# Redesigning a minibinder against an archaeal methyltransferase

The target was a putative S-adenosylmethionine-dependent methyltransferase from Archaea.

Target sequence: MAITFGTLQIEVDPTVYEPAEDSFLLATYASSLAGRILDIGTGSGIVALSAAYAGPRNEVIGVDINPAAVACAKKNAKLNHITNAEFRESDLFSGVSGQFDAILFNPPYLPTTREERLKAAQENAAYDGGYSGMEVFYRFAGDVSRYLPSGGRVGVIATSLKDGIGHSLSQLRQSVGIASVVAQEDFFFEKIALVEAIKP

Starting binder: MLSKSEKAFLEFMQELFDEFEKAMDFIQKLIDSVGDPEDKKRLKELKEKAKKQFVRRVKHYRRKHKQLPEYLPE

Here is the predicted structure of the unmutated complex.
């Protein structure tokens, strides 16, 4: 499948998250950023590539736990002639080091289904197959501040369903700093929000 | 018996359906309350737009739910 977003041409493998309204909201935000930028759960790379394209001096790193997504994002970088973005396999922050001026995350809104793999006493939290759809986000929020300098920012997508926007605001205020909704996509039955937090 | 993850997904989807039904009821009440045919036409078009958006969001979440197992070690 192929899509166009602004000037970007994005090809998506069926096993990789297809860009949707949440992706486009975060990608638009990413295009306004400067500095060293981390895109967690990069999927097709659309968010990372938007940041890299809009700011040729940006250093962008996109990561994903799925190696197929990493390969997809690399292909899309080549397709769009973007050289200031790199992509690597990572479970959230496990494959990165140092600090980032901005960290972007479009978390799964849904519970994970990894209970069968983690019964083998993996150090990964088995509770991540949880019930609220927020478990991956809470793992992210628990670690993110270590990767931000003072004045660094986080952009996270949240849904209004299951009070996800409220939960994201509350947690990022606790973990990072001042947080607010800075953009949203409104449906009559659901809101998709971009929650920004700034580390003091 | 459904896993905890499957129960949570079904609860998430149920809320999406409930919010959609509320939206449809609200728009229909507006349609029934207006007399001007042009206003009624615009409201009917809005209802159809909301239905199309809903179908896309349901499809998105169902695809995303399937992709979560594919992204995790199997």
């Amino acid at each position: 499948m192929a899509i166009t977003f602004g000037t970007l041409q994005i090809e998506v493998d069926p096993t990789v998250y297809e860009p949707a309204e949440d992706s486009f909201l975060l990608a638009t935000y990413a295009s306004s950023l400067a500095g060293r930028i981390l895109d967690i759960g990069t999927g097709s790379g659309i968010v990372a590539l938007s940041a890299a394209y809009a700011g040729p001096r940006n250093e962008v790193i996109g990561v994903d736990i799925n190696p197929a997504a990493v390969a997809c994002a690399k292909k899309n970088a080549k397709l769009n002639h973007i050289t200031n973005a790199e992509f690597r396999e990572s479970d959230l922050f496990s494959g990165v080091s140092g600090q980032f001026d901005a960290i972007l995350f479009n978390p799964p809104y849904l519970p994970t289904t990894r209970e069968e793999r983690l019964k083998a006493a993996q150090e990964n939290a088995a509770y991540d197959g949880g019930y609220s759809g927020m478990e991956v986000f809470y793992r992210f929020a628990g670690d993110v501040s270590r990767y931000l300098p003072s004045g660094g920012r986080v952009g996270v997508i949240a849904t209004s369903l299951k009070d996800g926007i409220g939960h994201s605001l509350s947690q990022l205020r606790q973990s990072v700093g001042i947080a607010s909704v800075v953009a949203q996509e409104d449906f009559f039955f659901e809101k998709i929000a971009l929650v920004e937090a700034i580390k003091p | 018996m459904l896993s905890k993850s499957e129960k949570a997904f079904l609860e998430f989807m149920q809320e999406l359906f409930d919010e959609f039904e509320k939206a449809m009821d609200f728009i229909q009440k507006l349609i029934d309350s207006v007399g001007d045919p042009e206003d009624k036409k615009r409201l009917k078009e809005l209802k159809e737009k909301a239905k199309k958006q809903f179908v896309r969001r349901v499809k998105h979440y169902r695809r995303k739910h399937k992709q979560l197992p594919e992204y995790l070690p199997e």

Every structure and binding outcome here was predicted by computation, and none was measured.

## Round 1

The first replacement, Met1→His, changed the binder's N-terminal residue, which made no lasting contact with the target. It left the predicted hold about as it was. Histidine found no partner either, and the starting design remained the baseline.

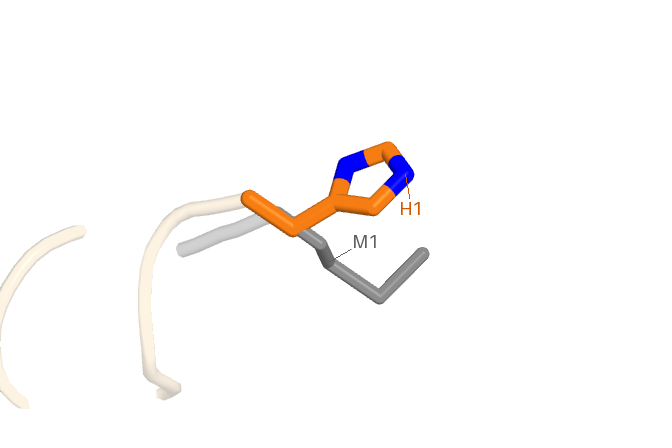
Met1→His, with no target residue near enough to draw; in the close-ups, old side chains are gray, new ones orange and target residues blue. These views use one predicted model apiece and draw its polar contacts as dashes; some don't hold up in repeat predictions, and the text doesn't count them.

## Round 2

In the binder's second helix, His60 packed against and hydrogen-bonded to the target's Tyr17. His60→Thr came out as probably tighter than the baseline and was carried forward. Threonine only grazed the target's Tyr17, Ala20, Glu21 and Asp22, but farther along the binder, Gln67, Leu68 and Leu72 gained packing. Removing the ring may have let this end of the helix settle better.

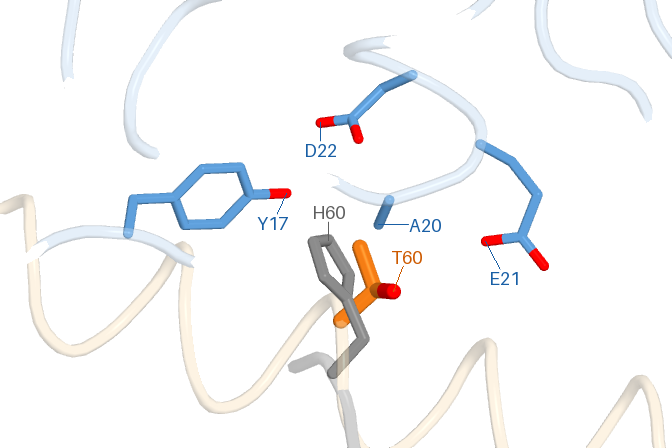
His60→Thr beside the target's Tyr17, Ala20, Glu21 and Asp22.

## Round 3

Lys4→Tyr and Ala8→Ser in the first helix came with Phe54→Trp in the second. The old residues had, respectively, packed on the target's Tyr131, made a backbone hydrogen bond to Tyr109 and rested on Phe189. This binder was predicted to bind more weakly than the baseline. Tyr4 lay against the target's Ala120 and Ser132 instead, Ser8 lacked the hydrogen bond, and Trp54 kept the same partner. The disturbed start of the first helix is a plausible cause, though no replacement was isolated.

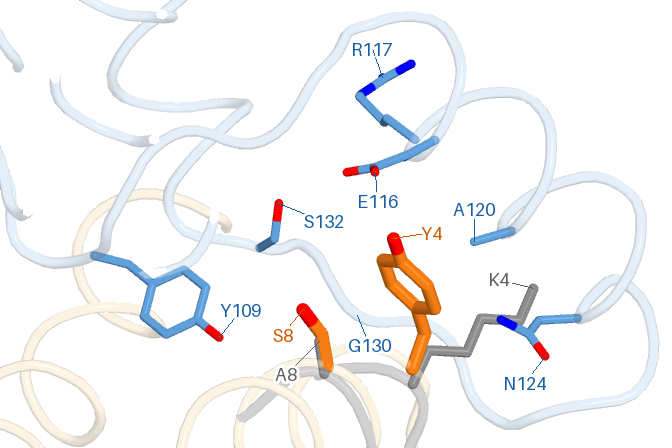
Lys4→Tyr and Ala8→Ser near the target's Tyr109, Ala120 and Ser132.

## Round 4

Glu15→Tyr changed a first-helix residue that packed on the target's Leu161 and Lys162 and hydrogen-bonded to the latter's backbone; Gln67→Phe changed one lying against its Tyr17 and Pro108. With both, the modelled binder held the target less firmly. Tyr15 kept the packing without the hydrogen bond, and Phe67 lay along target residues 15 to 17. The added aromatic surface may not have repaid the lost polar contact.

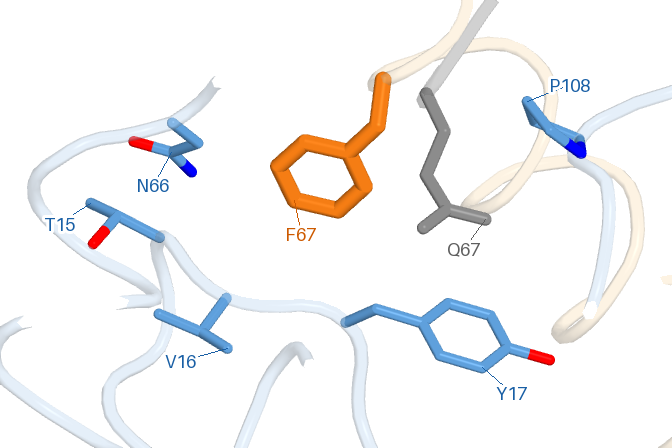
Gln67→Phe among the target's Thr15, Val16, Tyr17 and Pro108.

## Round 5

Tyr61→Arg was paired with Pro73→Glu. Tyr61, in the second helix, packed on the target's Leu110, Leu161 and Glu190 and hydrogen-bonded to Thr159 and Glu190; Pro73, in the tail, had no steady partner. The pair left the predicted hold far looser. Arg61 still reached the target's Thr159 and formed a salt bridge with Glu190, but lost the leucine packing, while Glu73 stayed free. Charge was probably a poor substitute for a ring in this partly hydrophobic site.

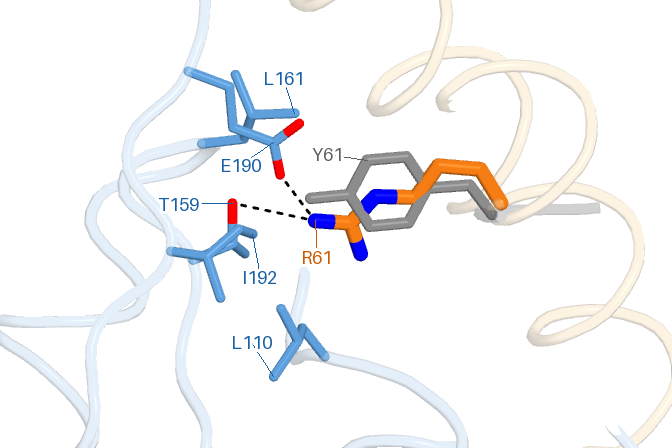
Tyr61→Arg with the target's Leu110, Thr159, Leu161 and Glu190.

## Round 6

Ala50→Val and Arg56→Tyr both fell in the second helix, where Ala50 brushed the target's Phe188 and Phe189 and Arg56 formed a salt bridge with its Glu21. The computed verdict was probably looser than the baseline. Val50 packed on both rings, but Tyr56 merely leaned on the glutamate, so the lost charge pair may have outweighed the gain.

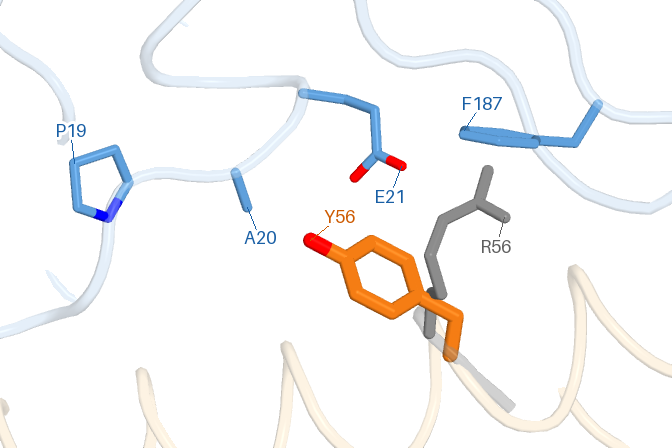
Arg56→Tyr beside the target's Ala20, Glu21 and Phe187.

## Round 7

This round combined Ser5→Glu, Glu19→Asn and Tyr71→Leu. In the first helix, Ser5 skimmed the target's Tyr131 and Glu19 packed on its Phe189. Tyr71, ending the second helix, touched the target's Ile65, Leu92, Pro108 and Val136 and made a backbone hydrogen bond to Arg139.

This binder was predicted to bind more strongly and became the baseline. Asn19 kept its packing and added a hydrogen bond to the target's Phe189 backbone, a role suited to a neutral amide. Yet Glu5 only brushed the target's Glu116 and Leu71 had no steady contact, so the contacts explain the gain only partly, and the credit belongs to the set.

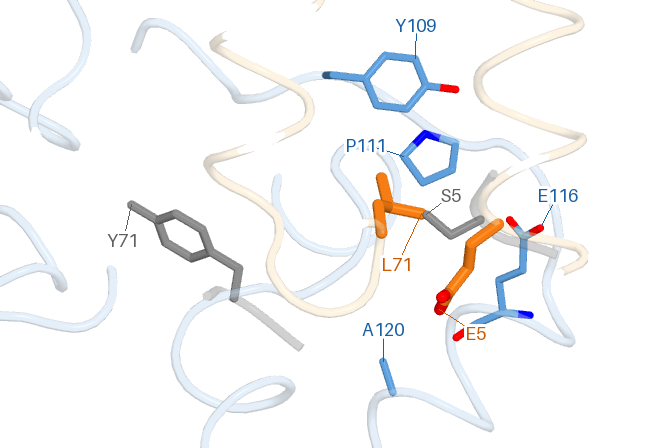
Tyr71→Leu and Ser5→Glu with the target's Tyr109, Pro111, Glu116 and Ala120, the old binder laid onto the new pose.

## Round 8

Glu11→Ser changed a first-helix residue in faint contact with the target's Lys162, and Val34→Thr a loop residue off the interface. With these, the modelled binder held the target more firmly, and both were kept. Ser11 hydrogen-bonded to that lysine, Thr34 stayed clear, and the binder's Glu5 now hydrogen-bonded to the side chain and backbone of the target's Ser132. The short hydroxyl may have helped seat the helix, though it was not tried alone.

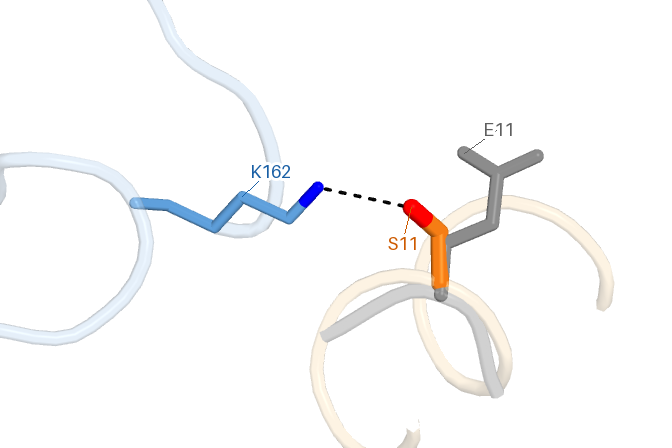
Glu11→Ser next to the target's Lys162.

## Round 9

Phe12→Leu, Arg56→Gly and Lys64→Gln came together. Phe12, in the first helix, lay among the target's Tyr109, Leu110, Pro111, Thr159, Leu161 and Lys162, and Arg56 paired with its Glu21. Lys64, in the second helix, packed on the target's Tyr17 and Tyr109, formed a salt bridge with Asp22, and hydrogen-bonded to Asn106 and the Pro107 backbone.

The trio left the predicted hold looser. The pose shifted, Leu12 covered less of its patch, Gly56 touched nothing, and Gln64 kept only the target's Tyr17. Any of these losses could have contributed.

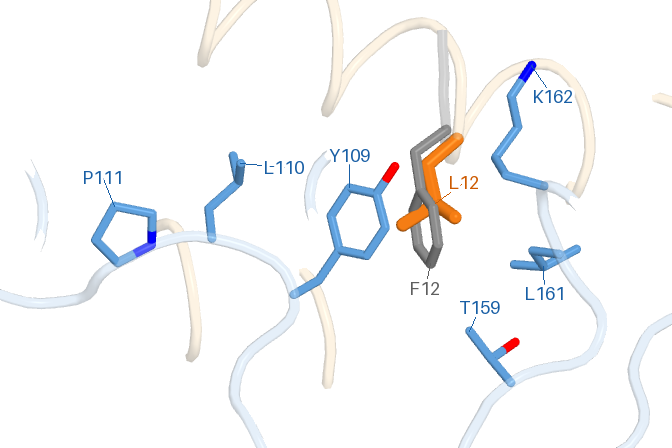
Phe12→Leu among the target's Tyr109, Leu110, Pro111, Thr159, Leu161 and Lys162.

## Round 10

Next came Lys4→Pro, Leu46→Gln and Gln67→Ile. Lys4 by now had a salt bridge to the target's Asp128, a hydrogen bond to the Gly130 backbone and packing on Tyr131. In the second helix, Leu46 rested on the target's Phe188 and Gln67 just reached its Tyr17. The prediction was a probably looser complex. Pro4 and Ile67 made no steady contact, and Gln46 hardly met the ring. Proline cannot replace lysine's reach or charge, which likely accounted for part of the loss.

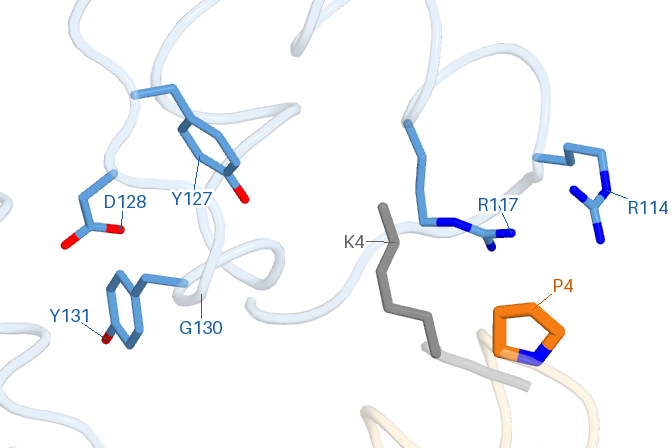
Lys4→Pro near the target's Asp128, Gly130 and Tyr131.

## Round 11

Lys64→Gln was now tried alone, at the center of the polar network with the target's Asp22, Asn106 and Pro107. This binder was expected to bind more weakly than the baseline. Gln64 packed on the target's Pro108 and hydrogen-bonded to the Tyr109 backbone, but the original network was gone. A shorter, neutral side chain apparently could not stand in for lysine's charged tip.

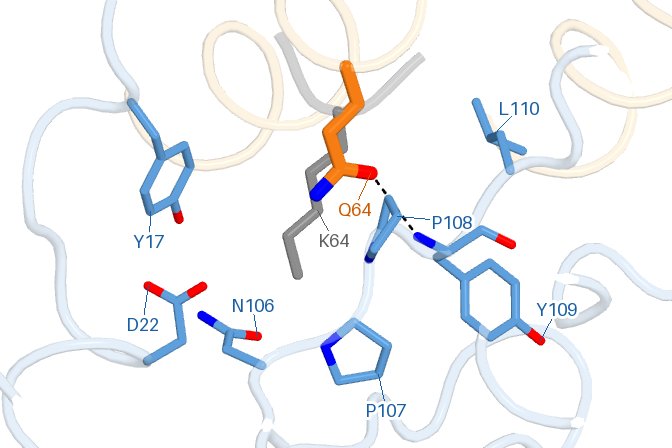
Lys64→Gln with the target's Asp22, Asn106, Pro107, Pro108 and Tyr109.

## Round 12

Glu15→Tyr returned with Phe54→Tyr. Glu15 still touched the target's Leu161 and hydrogen-bonded to the Lys162 backbone, and Phe54 packed on its Phe189. With the two tyrosines, the modelled binder held the target far less firmly. Both packed much as their predecessors had, but the backbone hydrogen bond vanished again, as did those from the binder's Glu5 to the target's Ser132. These changes do not clearly explain so large a drop.

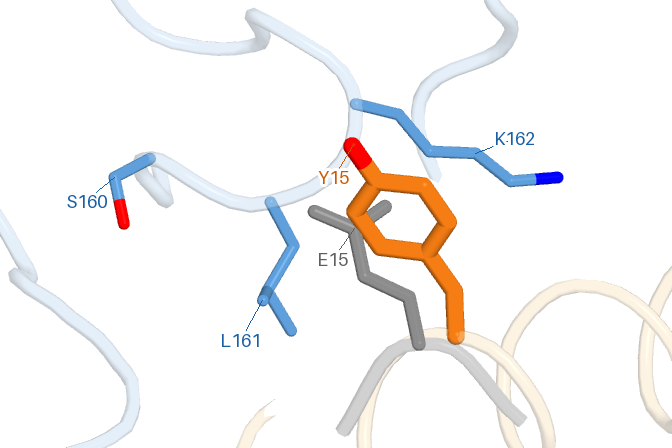
Glu15→Tyr beside the target's Ser160, Leu161 and Lys162.

## Round 13

Leu46→Gln and Leu68→Tyr changed opposite ends of the second helix, where Leu46 met the target's Phe188 and Leu68 nestled against its Pro108, Tyr109 and Ser132. They left the predicted hold looser. Gln46 again barely reached its partner, and Tyr68 had no steady contact. Glutamine was probably too polar for the one site and tyrosine too bulky for the other.

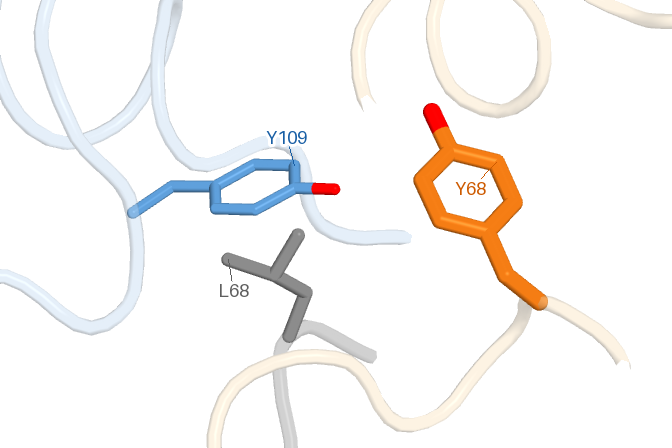
Leu68→Tyr near the target's Tyr109, the old binder laid onto the new pose.

## Round 14

Arg56→Gly, Lys64→Arg and His65→Phe altered the salt bridges to the target's Glu21 and Asp22, along with a histidine that packed on and hydrogen-bonded to its Tyr109. The computed result was probably looser than the baseline. Gly56 made no contact, Arg64 preserved lysine's partners except the target's Asn106, and Phe65 packed on its Leu110 instead. Each gave up a polar interaction, so arginine cannot be singled out.

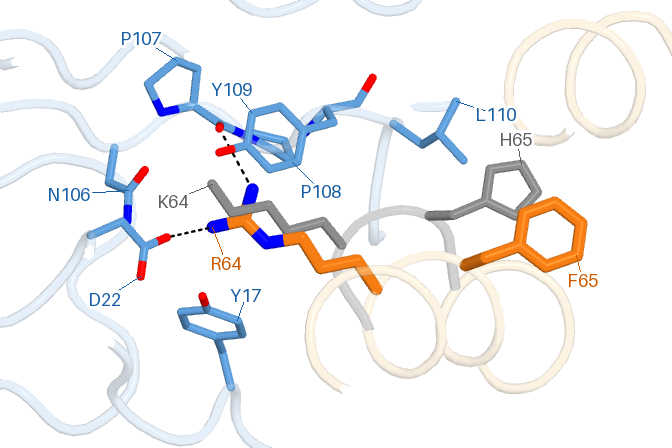
Lys64→Arg and His65→Phe with the target's Asp22, Asn106, Tyr109 and Leu110.

## Round 15

Phe12→Tyr, Gln53→Arg and Tyr61→Asn changed both rings that met the target's Tyr109 and Leu161, plus a glutamine lying on its Phe187 and Phe189. This binder was predicted to bind far more weakly. The pose shifted, and Tyr12 lost the target's Leu110, Pro111 and Thr159. Arg53 gained a salt bridge to the target's Glu185, while Asn61 hydrogen-bonded to its Tyr109 and Glu190 but lost Leu161 and Thr159. As in round 5, polar contacts seemed unable to make up for the ring at position 61.

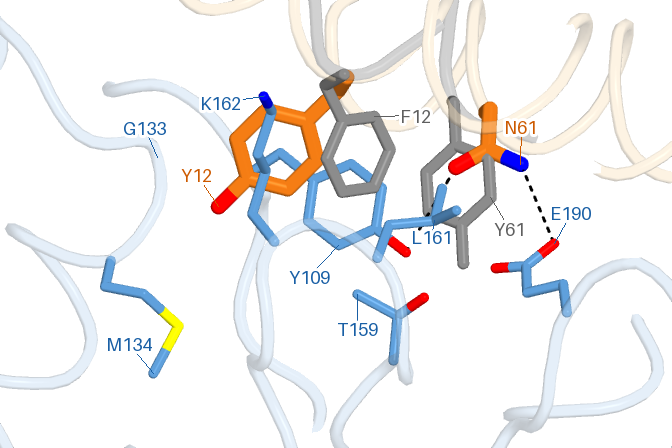
Phe12→Tyr and Tyr61→Asn among the target's Tyr109, Thr159, Leu161, Lys162 and Glu190.

## Round 16

Gln67→Ile, on its own, replaced a residue that only grazed the target's Tyr17. With it, the modelled binder held the target less firmly. Ile67 touched nothing steadily, and the distant hydrogen bonds from the binder's Glu5 to the target's Ser132 disappeared. The local contacts offer little explanation.

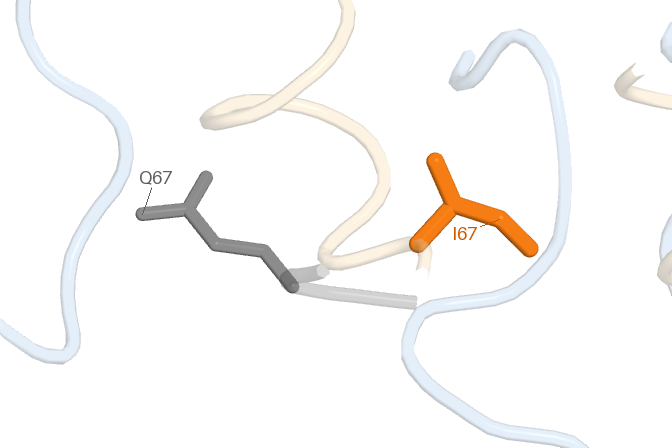
Gln67→Ile with the old binder laid onto the new pose and no target residue near enough to draw.

## Round 17

Lys49→Leu in the second helix and Glu74→Gln at the C-terminus involved residues without steady target contacts. They left the predicted hold essentially unchanged. Neither new side chain engaged the target, and the baseline stood.

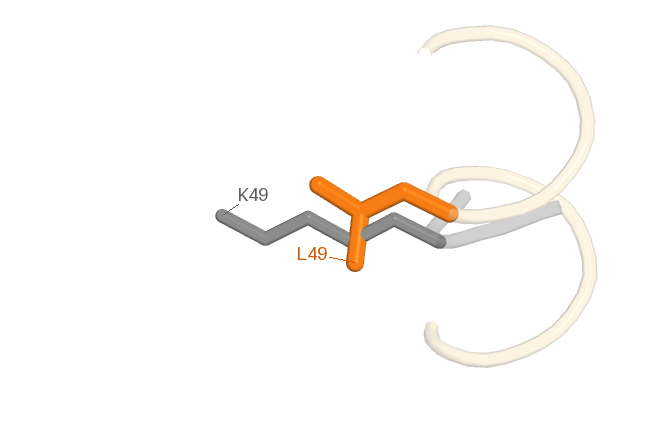
Lys49→Leu, with no target residue near enough to draw.

## Round 18

Phe12→Leu was tried alone, in the broad patch between the target's Tyr109 and Lys162. The prediction was probably looser than the baseline. Leu12 kept the target's Leu110, Leu161 and Lys162 but lost Tyr109, Pro111 and Thr159, and the binder's Ala8 and Tyr61 also lost packing. Leucine seemed too small to span the site.

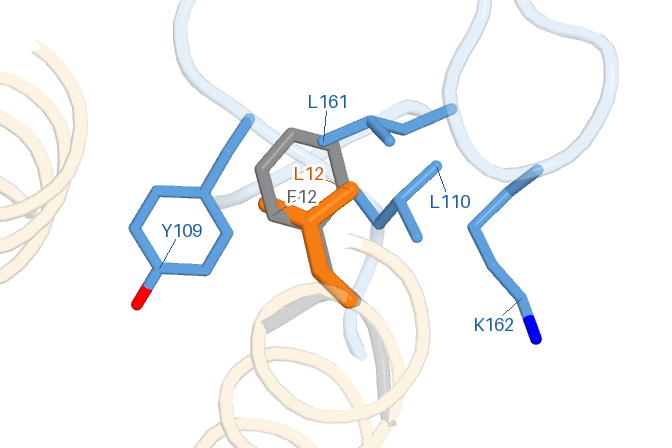
Phe12→Leu with the target's Tyr109, Leu110, Leu161 and Lys162, the old binder laid onto the new pose.

## What the predictions favor

The best design was the baseline from round 8, carrying Ser5→Glu, Glu11→Ser, Glu19→Asn, Val34→Thr, His60→Thr and Tyr71→Leu. It was predicted to bind far better than the start, with a confidently modelled interface.

Final binder: MLSKEEKAFLSFMQELFDNFEKAMDFIQKLIDSTGDPEDKKRLKELKEKAKKQFVRRVKTYRRKHKQLPELLPE

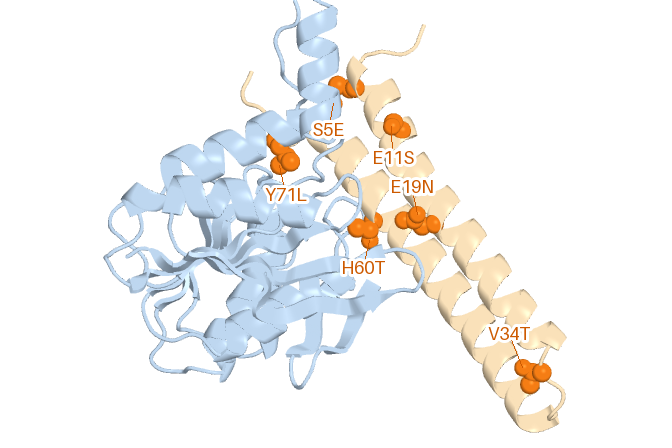
The final complex, with the target pale blue, the binder pale orange and side chains that differ from the start as orange spheres.

The predictions favor aromatic residues against the target's Tyr109 and Leu161: phenylalanine at binder position 12, and tyrosine at 61, whose hydroxyl can also reach the target's Thr159 and Glu190. The target's Phe188 and Phe189 were covered largely by the binder's hydrophobic Leu16, Phe20, Ala23, Ile27, Leu46 and Phe54, and its Pro108 by Leu68.

Around this core, the models favor positive side chains facing the target's acids: Lys64 to Asp22, Lys4 to Asp128, Arg56 and Arg57 to Glu21, and Arg63 to Glu18. They also favor threonine over histidine at binder position 60, glutamine over isoleucine at 67, and hydrogen-bonding side chains at 5, 11, 15 and 19.

The clearest things to avoid are shrinking Phe12 and neutralizing Lys64, each of which weakened predicted binding by itself. Removing the ring at 61, removing the charge at 4 or 56, making 46 polar, or adding bulk at 15, 54 or 68 also accompanied weaker predictions, though always alongside other replacements.